# A nanobody against the acetone carboxylase gamma subunit

The target is the acetone carboxylase gamma subunit from Streptosporangiaceae.

Target sequence: MSPVPKLVCLCGYIHDLSPIPDKGYVIFPDAAPEIILWPTKKQVDTDERTKAIVTKTGLLYECPDCGRLMWQKQGETEFRIYRPE

Starting nanobody, numbered sequentially along the chain: QVQLVESGGGLVQAGGTLKLSCAASGSISGFTLMAWYRQAPGKQRELVASIFSDGVTSYADSVKGRFTISKDNAENTLYLRMNSLKPEDTAVYYCKAEDLFRRPGSEYWGQGTQVTVSS

Backbone model:
């Protein structure tokens, strides 16, 4: 049994990550491989596309209470925290 | 937490048609990837067809032109329509779902449904 995933903002707000989907954003670099962004009309290789998605995407959550952004960049497990000016 | 249950298998003569269903206990709209796998006795489980959340599909060469994967997010169900069945298609068919964005490597599997194609 896996724990219910939660992400806590520094202001105390709790992002509920248990729903699929949740209220976060999926983020790609603009240079992301074509297979992620512009799939061709031809059949794609499932393993190739899966690897690209897993390695090239990150997650972003915006705190509704304080406006802080929490960004898990592609390939990272930790969230970096950014505050409004 | 989501459970997947396959149905629609059975015994069918070569050249026949079956439609497999995979019913989910919850929403499937958040799964980035859903797929059908099959395993024949003594063989490794192999990918048959996949569909990504944006509708992009892929098929194993052995089933191209005969099988069609689709899903219905409103009914939380994945389908595999199998036409022109051959004895070589005899296997247990499994449904898989994965959220590649948030939970890569965390796979949900059904228990399987038997498909037997007689010559």
């Amino acid at each position: 049994m896996s724990p219910v995933p939660k992400l806590v903002c520094l202001c105390g707000y709790i992002h509920d990550l248990s729903p699929i989907p949740d209220k976060g954003y999926v983020i790609f670099p603009d240079a992301a491989p074509e297979i992620i962004l512009w799939p061709t009309k031809k059949q794609v290789d499932t393993d190739e596309r899966t690897k690209a998605i897993v390695t090239k995407t990150g997650l972003l959550y915006e705190c509704p209470d304080c406006g802080r952004l929490m960004w898990q960049k592609q390939g990272e497990t930790e969230f970096r925290i950014y505050r409004p000016e | 937490q989501v459970q997947l249950v396959e149905s629609g298998g059975g015994l069918v003569q070569a050249g026949g048609t079956l439609k497999l269903s995979c019913a989910a206990s919850g929403s499937i709209s958040g799964f980035t990837l859903m797929a059908w796998y099959r395993q024949a006795p003594g063989k490794q489980r192999e990918l048959v067809a996949s569909i990504f959340s944006d509708g992009v599909t892929s098929y194993a060469d052995s089933v191209k032109g005969r099988f069609t994967i689709s899903k219905d997010n409103a009914e939380n169900t994945l389908y595999l329509r199998m036409n022109s069945l051959k004895p070589e298609d005899t296997a247990v068919y499994y449904c898989k779902a994965e959220d590649l964005f948030r939970r890569p490597g965390s796979e949900y599997w059904g228990q399987g449904t038997q498909v037997t194609v007689s010559s």

Nothing here is measured, as both the structures and the effects on binding are computed predictions.

## CDR2 and the target surface around Val44

Round 1 makes S58G in the binder's CDR2, and predicted affinity increases. Ser58 hydrogen-bonds to the backbone of target Val44, whereas Gly58 only grazes Val44 and Thr46. In exchange, binder Thr57 gains main-chain hydrogen bonds with target Lys42 and Val44, and binder Tyr59 settles against target Gln43. Removing the side chain probably lets the two backbones draw close enough to pair. S58G is carried forward.

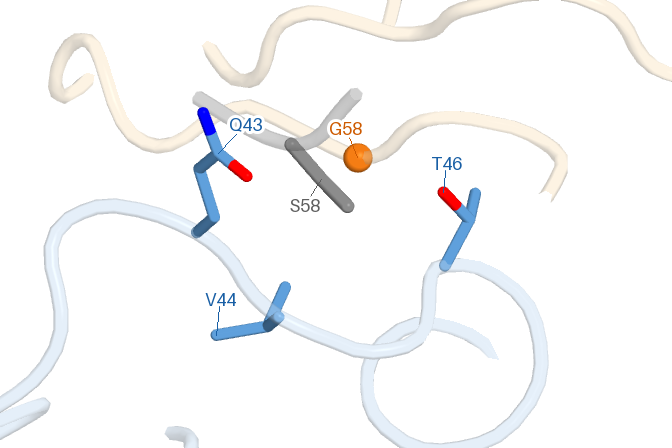
S58G beside target Gln43, Val44 and Thr46, with the old side chain gray, the new residue orange and the target's residues blue. Only one of the repeated predictions is pictured each time, with dashes for its possible hydrogen bonds; some don't hold up in repeat predictions, and the text doesn't count them.

Round 2 combines F52I with T57S and comes out far behind the best design so far in the prediction. Binder Phe52 lies against Thr46, Arg49 and Ile53 on a target helix, and isoleucine may cover that surface poorly. Serine could in principle keep the backbone bonds of Thr57, so suspicion falls on the lost ring, but the variant has no reliable placement to confirm this.

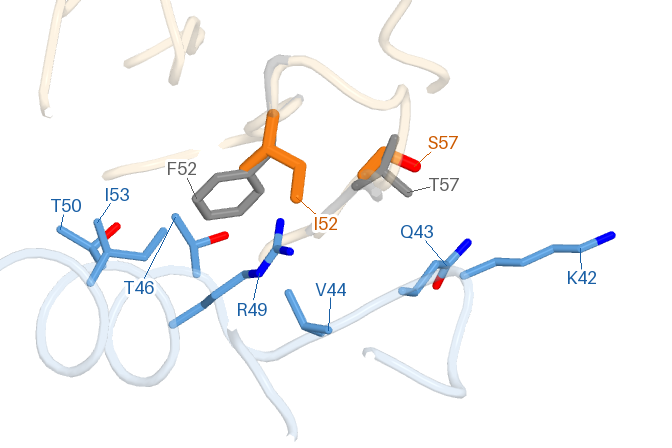
F52I and T57S laid onto the earlier pose, near target Lys42, Val44, Thr46, Arg49 and Ile53.

In round 3, F31I, G58T and D99N are predicted to impair binding severely. Binder Phe31 in CDR1 and Asp99 in CDR3 both touch target Ile20 beforehand, and afterwards the binding mode is uncertain. A branched threonine at 58 could prop the paired backbones apart, though the changes beside Ile20 may matter too.

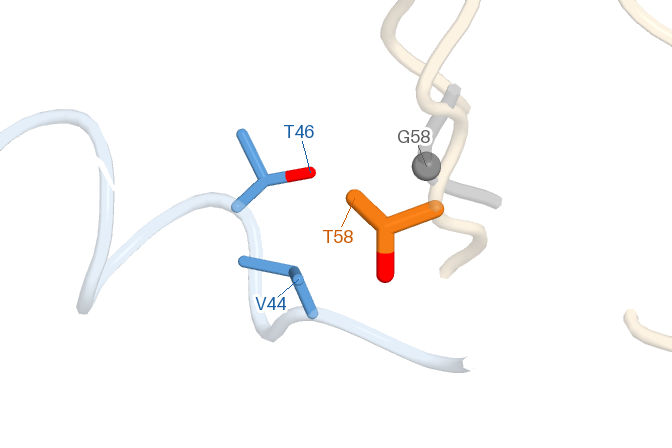
G58T beside target Val44 and Thr46.

Round 4 brings G30W and F52S, and predicted affinity decreases sharply, leaving no dependable complex. Binder Gly30 just brushes target Ile20 and Pro21, where there may be little room for tryptophan. Serine at 52 gives up the broad nonpolar face that covers the target helix. Either could account for the loss.

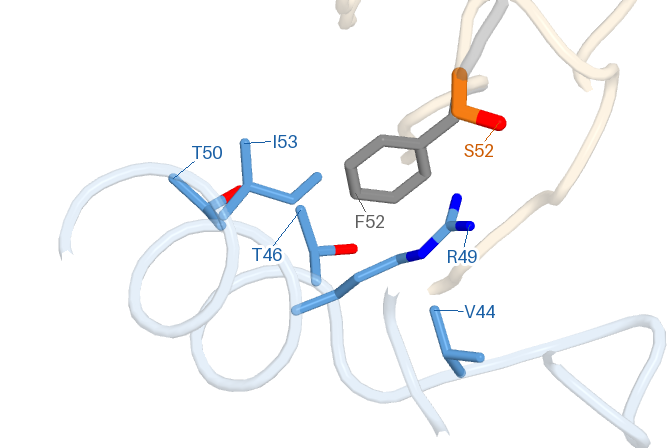
F52S laid onto the earlier pose, facing target Thr46, Arg49 and Ile53.

With V56D and T57Q, the nanobody of round 5 is much less likely to bind, by the model. Binder Val56 rests against target Val44 and Arg49. Aspartate might pair with the arginine, but no credible arrangement emerges. Partly burying a charge beside Val44 is a plausible cost, which cannot be separated from the effect of Gln57.

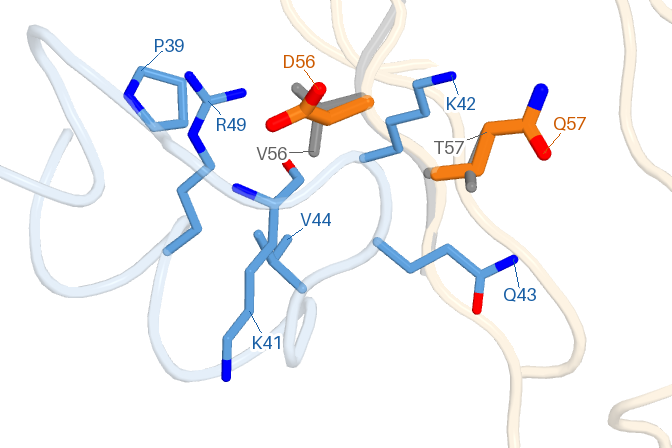
V56D and T57Q superimposed on the earlier pose, with target Lys42, Gln43, Val44 and Arg49.

Round 6 pairs V56I with G58E, which together are expected to hurt badly. The new contacts cannot be read with confidence. Isoleucine preserves the nonpolar character of binder position 56, so the likelier culprit is glutamate, a long, charged side chain where glycine sits close to target Val44 and Thr46.

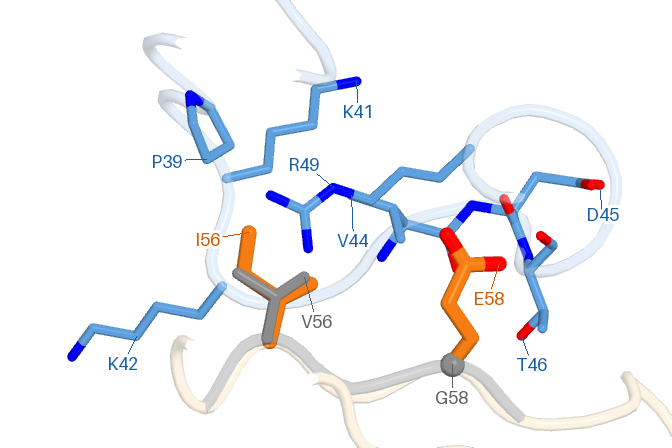
V56I and G58E laid onto the earlier pose, near target Pro39, Val44, Asp45 and Thr46.

## CDR3 and CDR2 around the target helix

Round 7 makes F101Y and P104G in CDR3, and predicted affinity falls steeply. Binder Phe101 occupies a hydrophobic patch of target Val26, Phe28 and Ile53, while Pro104 meets target Val54. Tyrosine may bring an unsatisfied hydroxyl into that patch, and glycine may loosen the loop. Both remain guesses, since the variant docks unconvincingly.

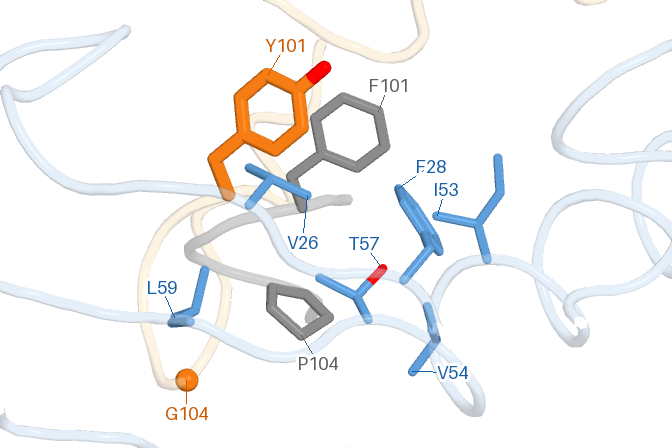
F101Y and P104G on the earlier pose, with target Val26, Phe28, Ile53 and Val54.

In round 8, T57Y and F101V leave predicted affinity about the same. Binder Tyr57 keeps the main-chain bonds to target Lys42 and Val44 and adds packing against Lys42 and Gln43, while binder Tyr59 loses its contact with Gln43. Val101 reaches only Val26 of the target's hydrophobic patch. Gains and losses may cancel, or both mutations may be mild. Neither is kept.

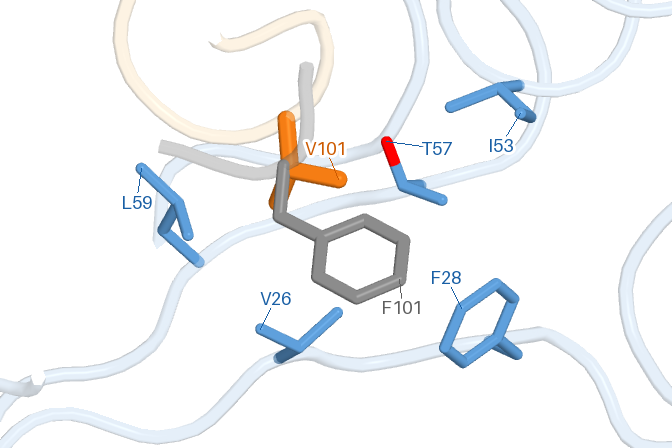
F101V beside target Val26, Phe28 and Ile53.

Round 9, with V56D and F101I, comes out far behind in the prediction and yields no trustworthy structure. Isoleucine removes the ring from the same patch, but the smaller valine is tolerated there in round 8, at least alongside Tyr57. V56D is shared with round 5, which points, without proof, to the charge beside target Val44.

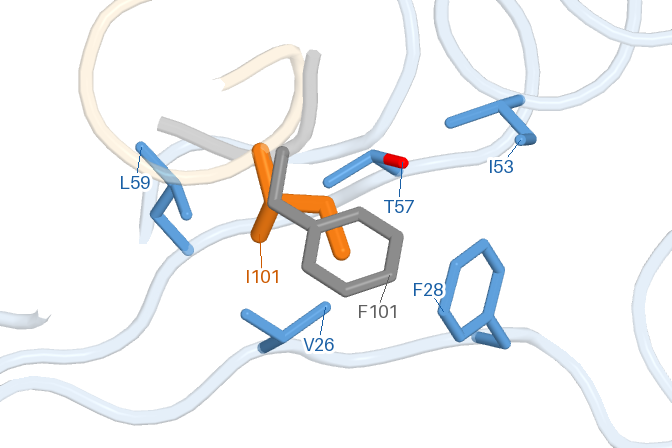
F101I laid onto the earlier pose, among target Val26, Phe28 and Ile53.

Round 10 introduces F52E, G55N and L100V, and binding is predicted to suffer greatly. Glutamate replaces the ring on the target helix, and valine shortens binder Leu100, which contacts target Thr50 and Ile53. Binder Gly55 has no consistent target contact to lose. Weaker packing along the helix is a reasonable explanation, although the model cannot place this variant securely.

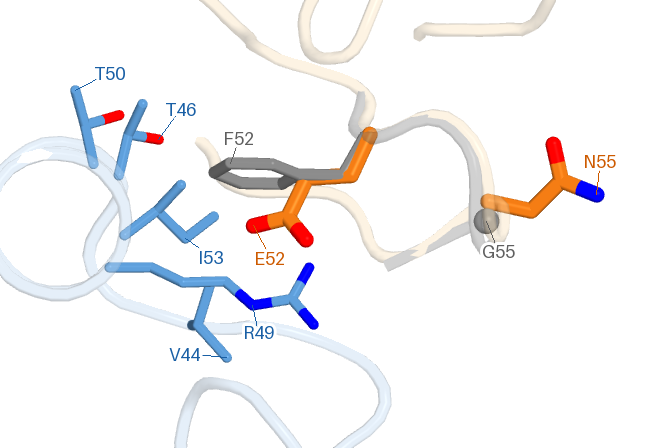
F52E and G55N superimposed on the earlier pose, near target Thr46, Arg49, Thr50 and Ile53.

F52L and G58A, in round 11, make the nanobody far less likely to bind, by the model, and its orientation is unresolved. Both mutations are conservative: leucine offers the target helix another hydrophobic group, and alanine adds just a methyl near target Val44. At least one of these sites seems to demand a precise shape.

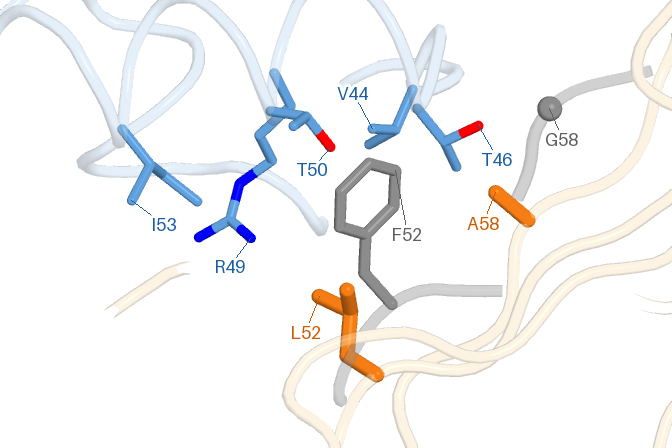
F52L and G58A with target Val44, Thr46, Arg49 and Ile53.

Round 12 makes S50I alone, and predicted affinity decreases. Binder Ser50 both touches and hydrogen-bonds to target Thr46. Isoleucine keeps the contact but has no hydroxyl for the bond. Binder Leu47 also comes away from Thr46, and Thr57 loses its backbone pairing with target Lys42 and Val44, suggesting that the extra bulk wedges the surfaces apart. The best design so far still carries only S58G.

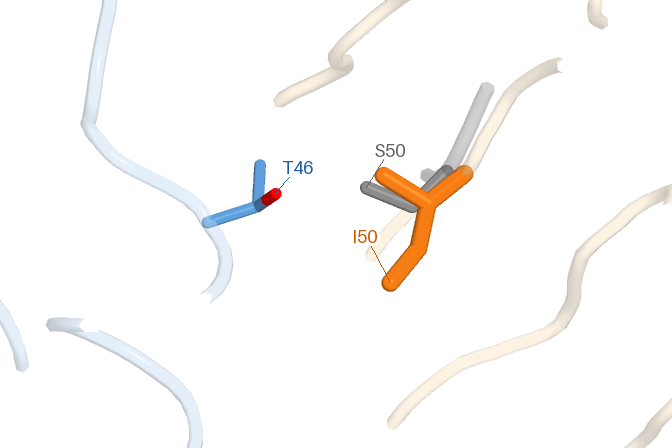
S50I beside target Thr46.

## The CDR loops and the target's N-terminal region

Round 13 combines V56I, R103T and P104W, and is predicted to improve binding. Where binder Val56 meets target Val44 and Arg49, Ile56 lies along Pro39, Lys42, Gln43 and Val44. Binder Arg103 only skims target Pro5, Leu17 and Ser18, whereas Thr103 hydrogen-bonds to target Gln72.

Trp104 trades proline's contact with target Val54 for a hydrophobic surface of Val4, Pro5, Leu17, Leu59 and Phe79, a natural match for a large indole ring. Binder Arg102 gains hydrogen bonds to the backbone of target Leu17 and Pro19, while Phe101 loses touch with target Phe28. This round cannot divide the credit among the three mutations, and all are carried forward.

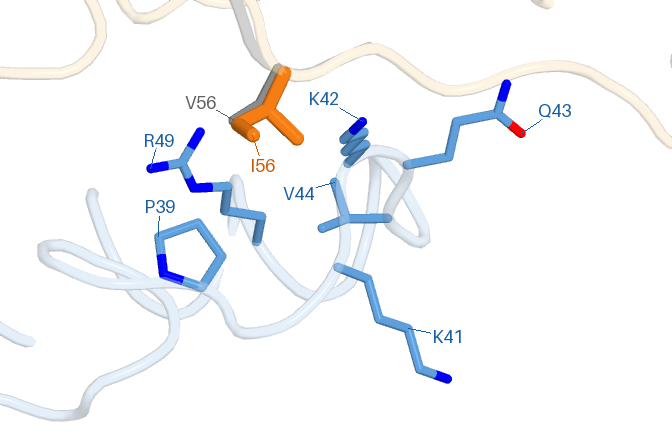
V56I among target Pro39, Lys42, Gln43, Val44 and Arg49.

Round 14 adds F31Y and G105N, and comes out ahead in the prediction. Binder Tyr31 rests on target Ile20 as phenylalanine does. The visible difference is at 105: glycine hardly reaches target Met1 and Ser2, while asparagine leans on Met1 and makes a main-chain hydrogen bond with Ser2. That may secure the target's N-terminus, though Tyr31 could also contribute. Both mutations are kept.

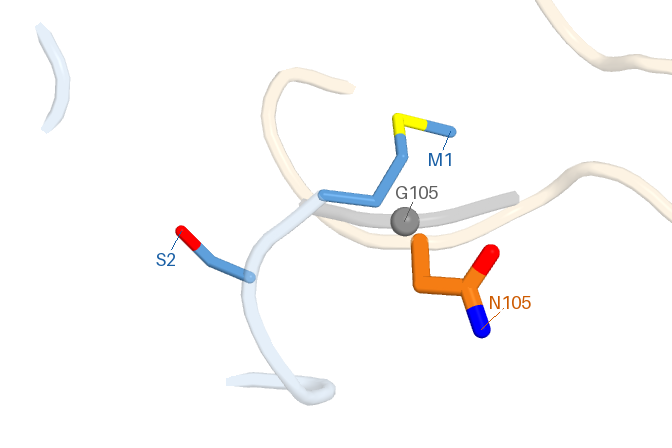
G105N beside target Met1 and Ser2.

In round 15, W104P restores the original proline, and predicted affinity decreases greatly. Binder Trp104 contacts target Ser2, Val4, Pro5, Leu17 and Leu59, but Pro104 finds no lasting partner. The nanobody shifts, its Thr103 loses target Gln72, and its Asn105 lets go of Met1 and Ser2. This single mutation shows how much the modelled interface now depends on the tryptophan, probably as an anchor for its neighbors. Trp104 stays.

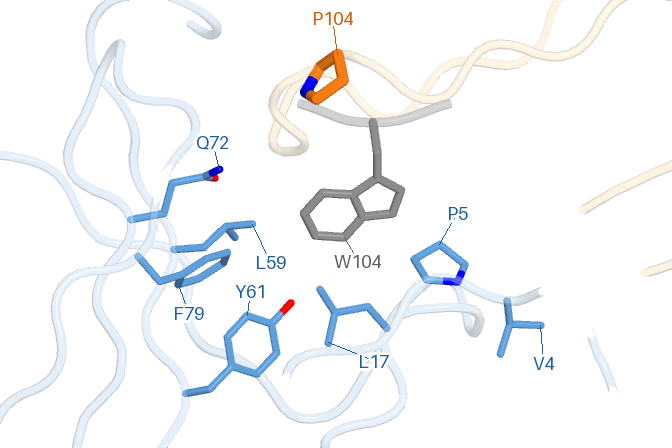
W104P with target Val4, Pro5, Leu17, Leu59, Gln72 and Phe79.

## CDR2 at target Thr46

Round 16 makes S50Y, F52D and T57Y, a set expected to hurt severely, and no well-defined complex results. Tyrosine at binder position 50 probably crowds target Thr46, and aspartate at 52 removes the aromatic cover from the helix. Tyr57 is less suspect, since it preserves the backbone pairing in round 8. None of these mutations is kept.

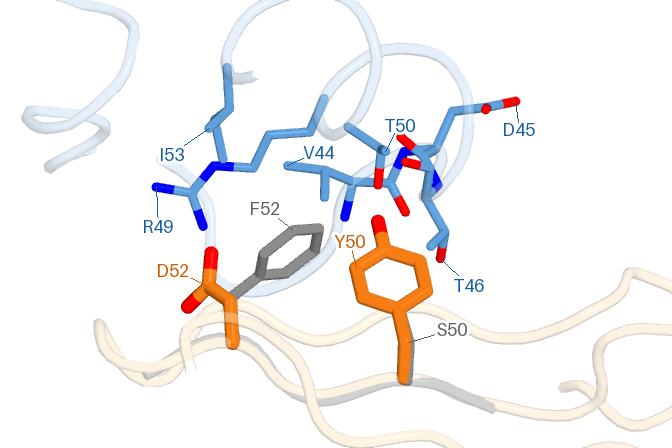
F52D and S50Y laid onto the earlier pose, near target Asp45, Thr46, Arg49 and Ile53.

## The whole interface

The best design overall comes from round 14. It carries F31Y, V56I, S58G, R103T, P104W and G105N, comes out far ahead of the starting nanobody in the prediction, and has a confidently modelled interface.

Final sequence: QVQLVESGGGLVQAGGTLKLSCAASGSISGYTLMAWYRQAPGKQRELVASIFSDGITGYADSVKGRFTISKDNAENTLYLRMNSLKPEDTAVYYCKAEDLFRTWNSEYWGQGTQVTVSS

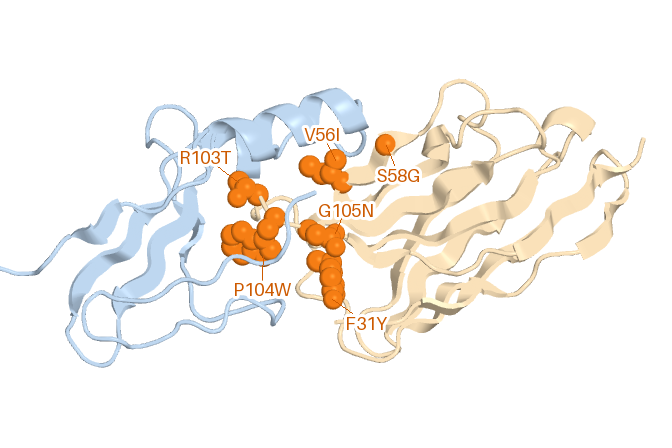
The final complex, with the target pale blue, the binder pale orange and the side chains that differ from the start as orange spheres.

In CDR2, the predictions favor a close fit: glycine at 58, a small hydrogen-bonding serine at 50 for target Thr46, and a nonpolar residue such as isoleucine at 56. Position 57 pairs with target Lys42 and Val44 through its backbone, so its side chain appears freer. Binder Phe52 and Leu100 cover the target helix, Asp54 forms a salt bridge with target Arg49, and a hydrophobic residue at 101 reaches target Val26.

Further along CDR3, the predictions most clearly favor tryptophan at 104. Around it, the best design uses Thr103 and Asn105 to hydrogen-bond with target Gln72 and Ser2, and Arg102 to engage target Asp22 and the nearby backbone. In CDR1, an aromatic residue at 31 rests on target Ile20.

The clearest changes to avoid are added bulk at binder position 50 and proline in place of Trp104. Every variant that replaces Phe52, replaces Gly58 or puts aspartate at 56 also falls far behind in the prediction, though each of those changes comes with other mutations.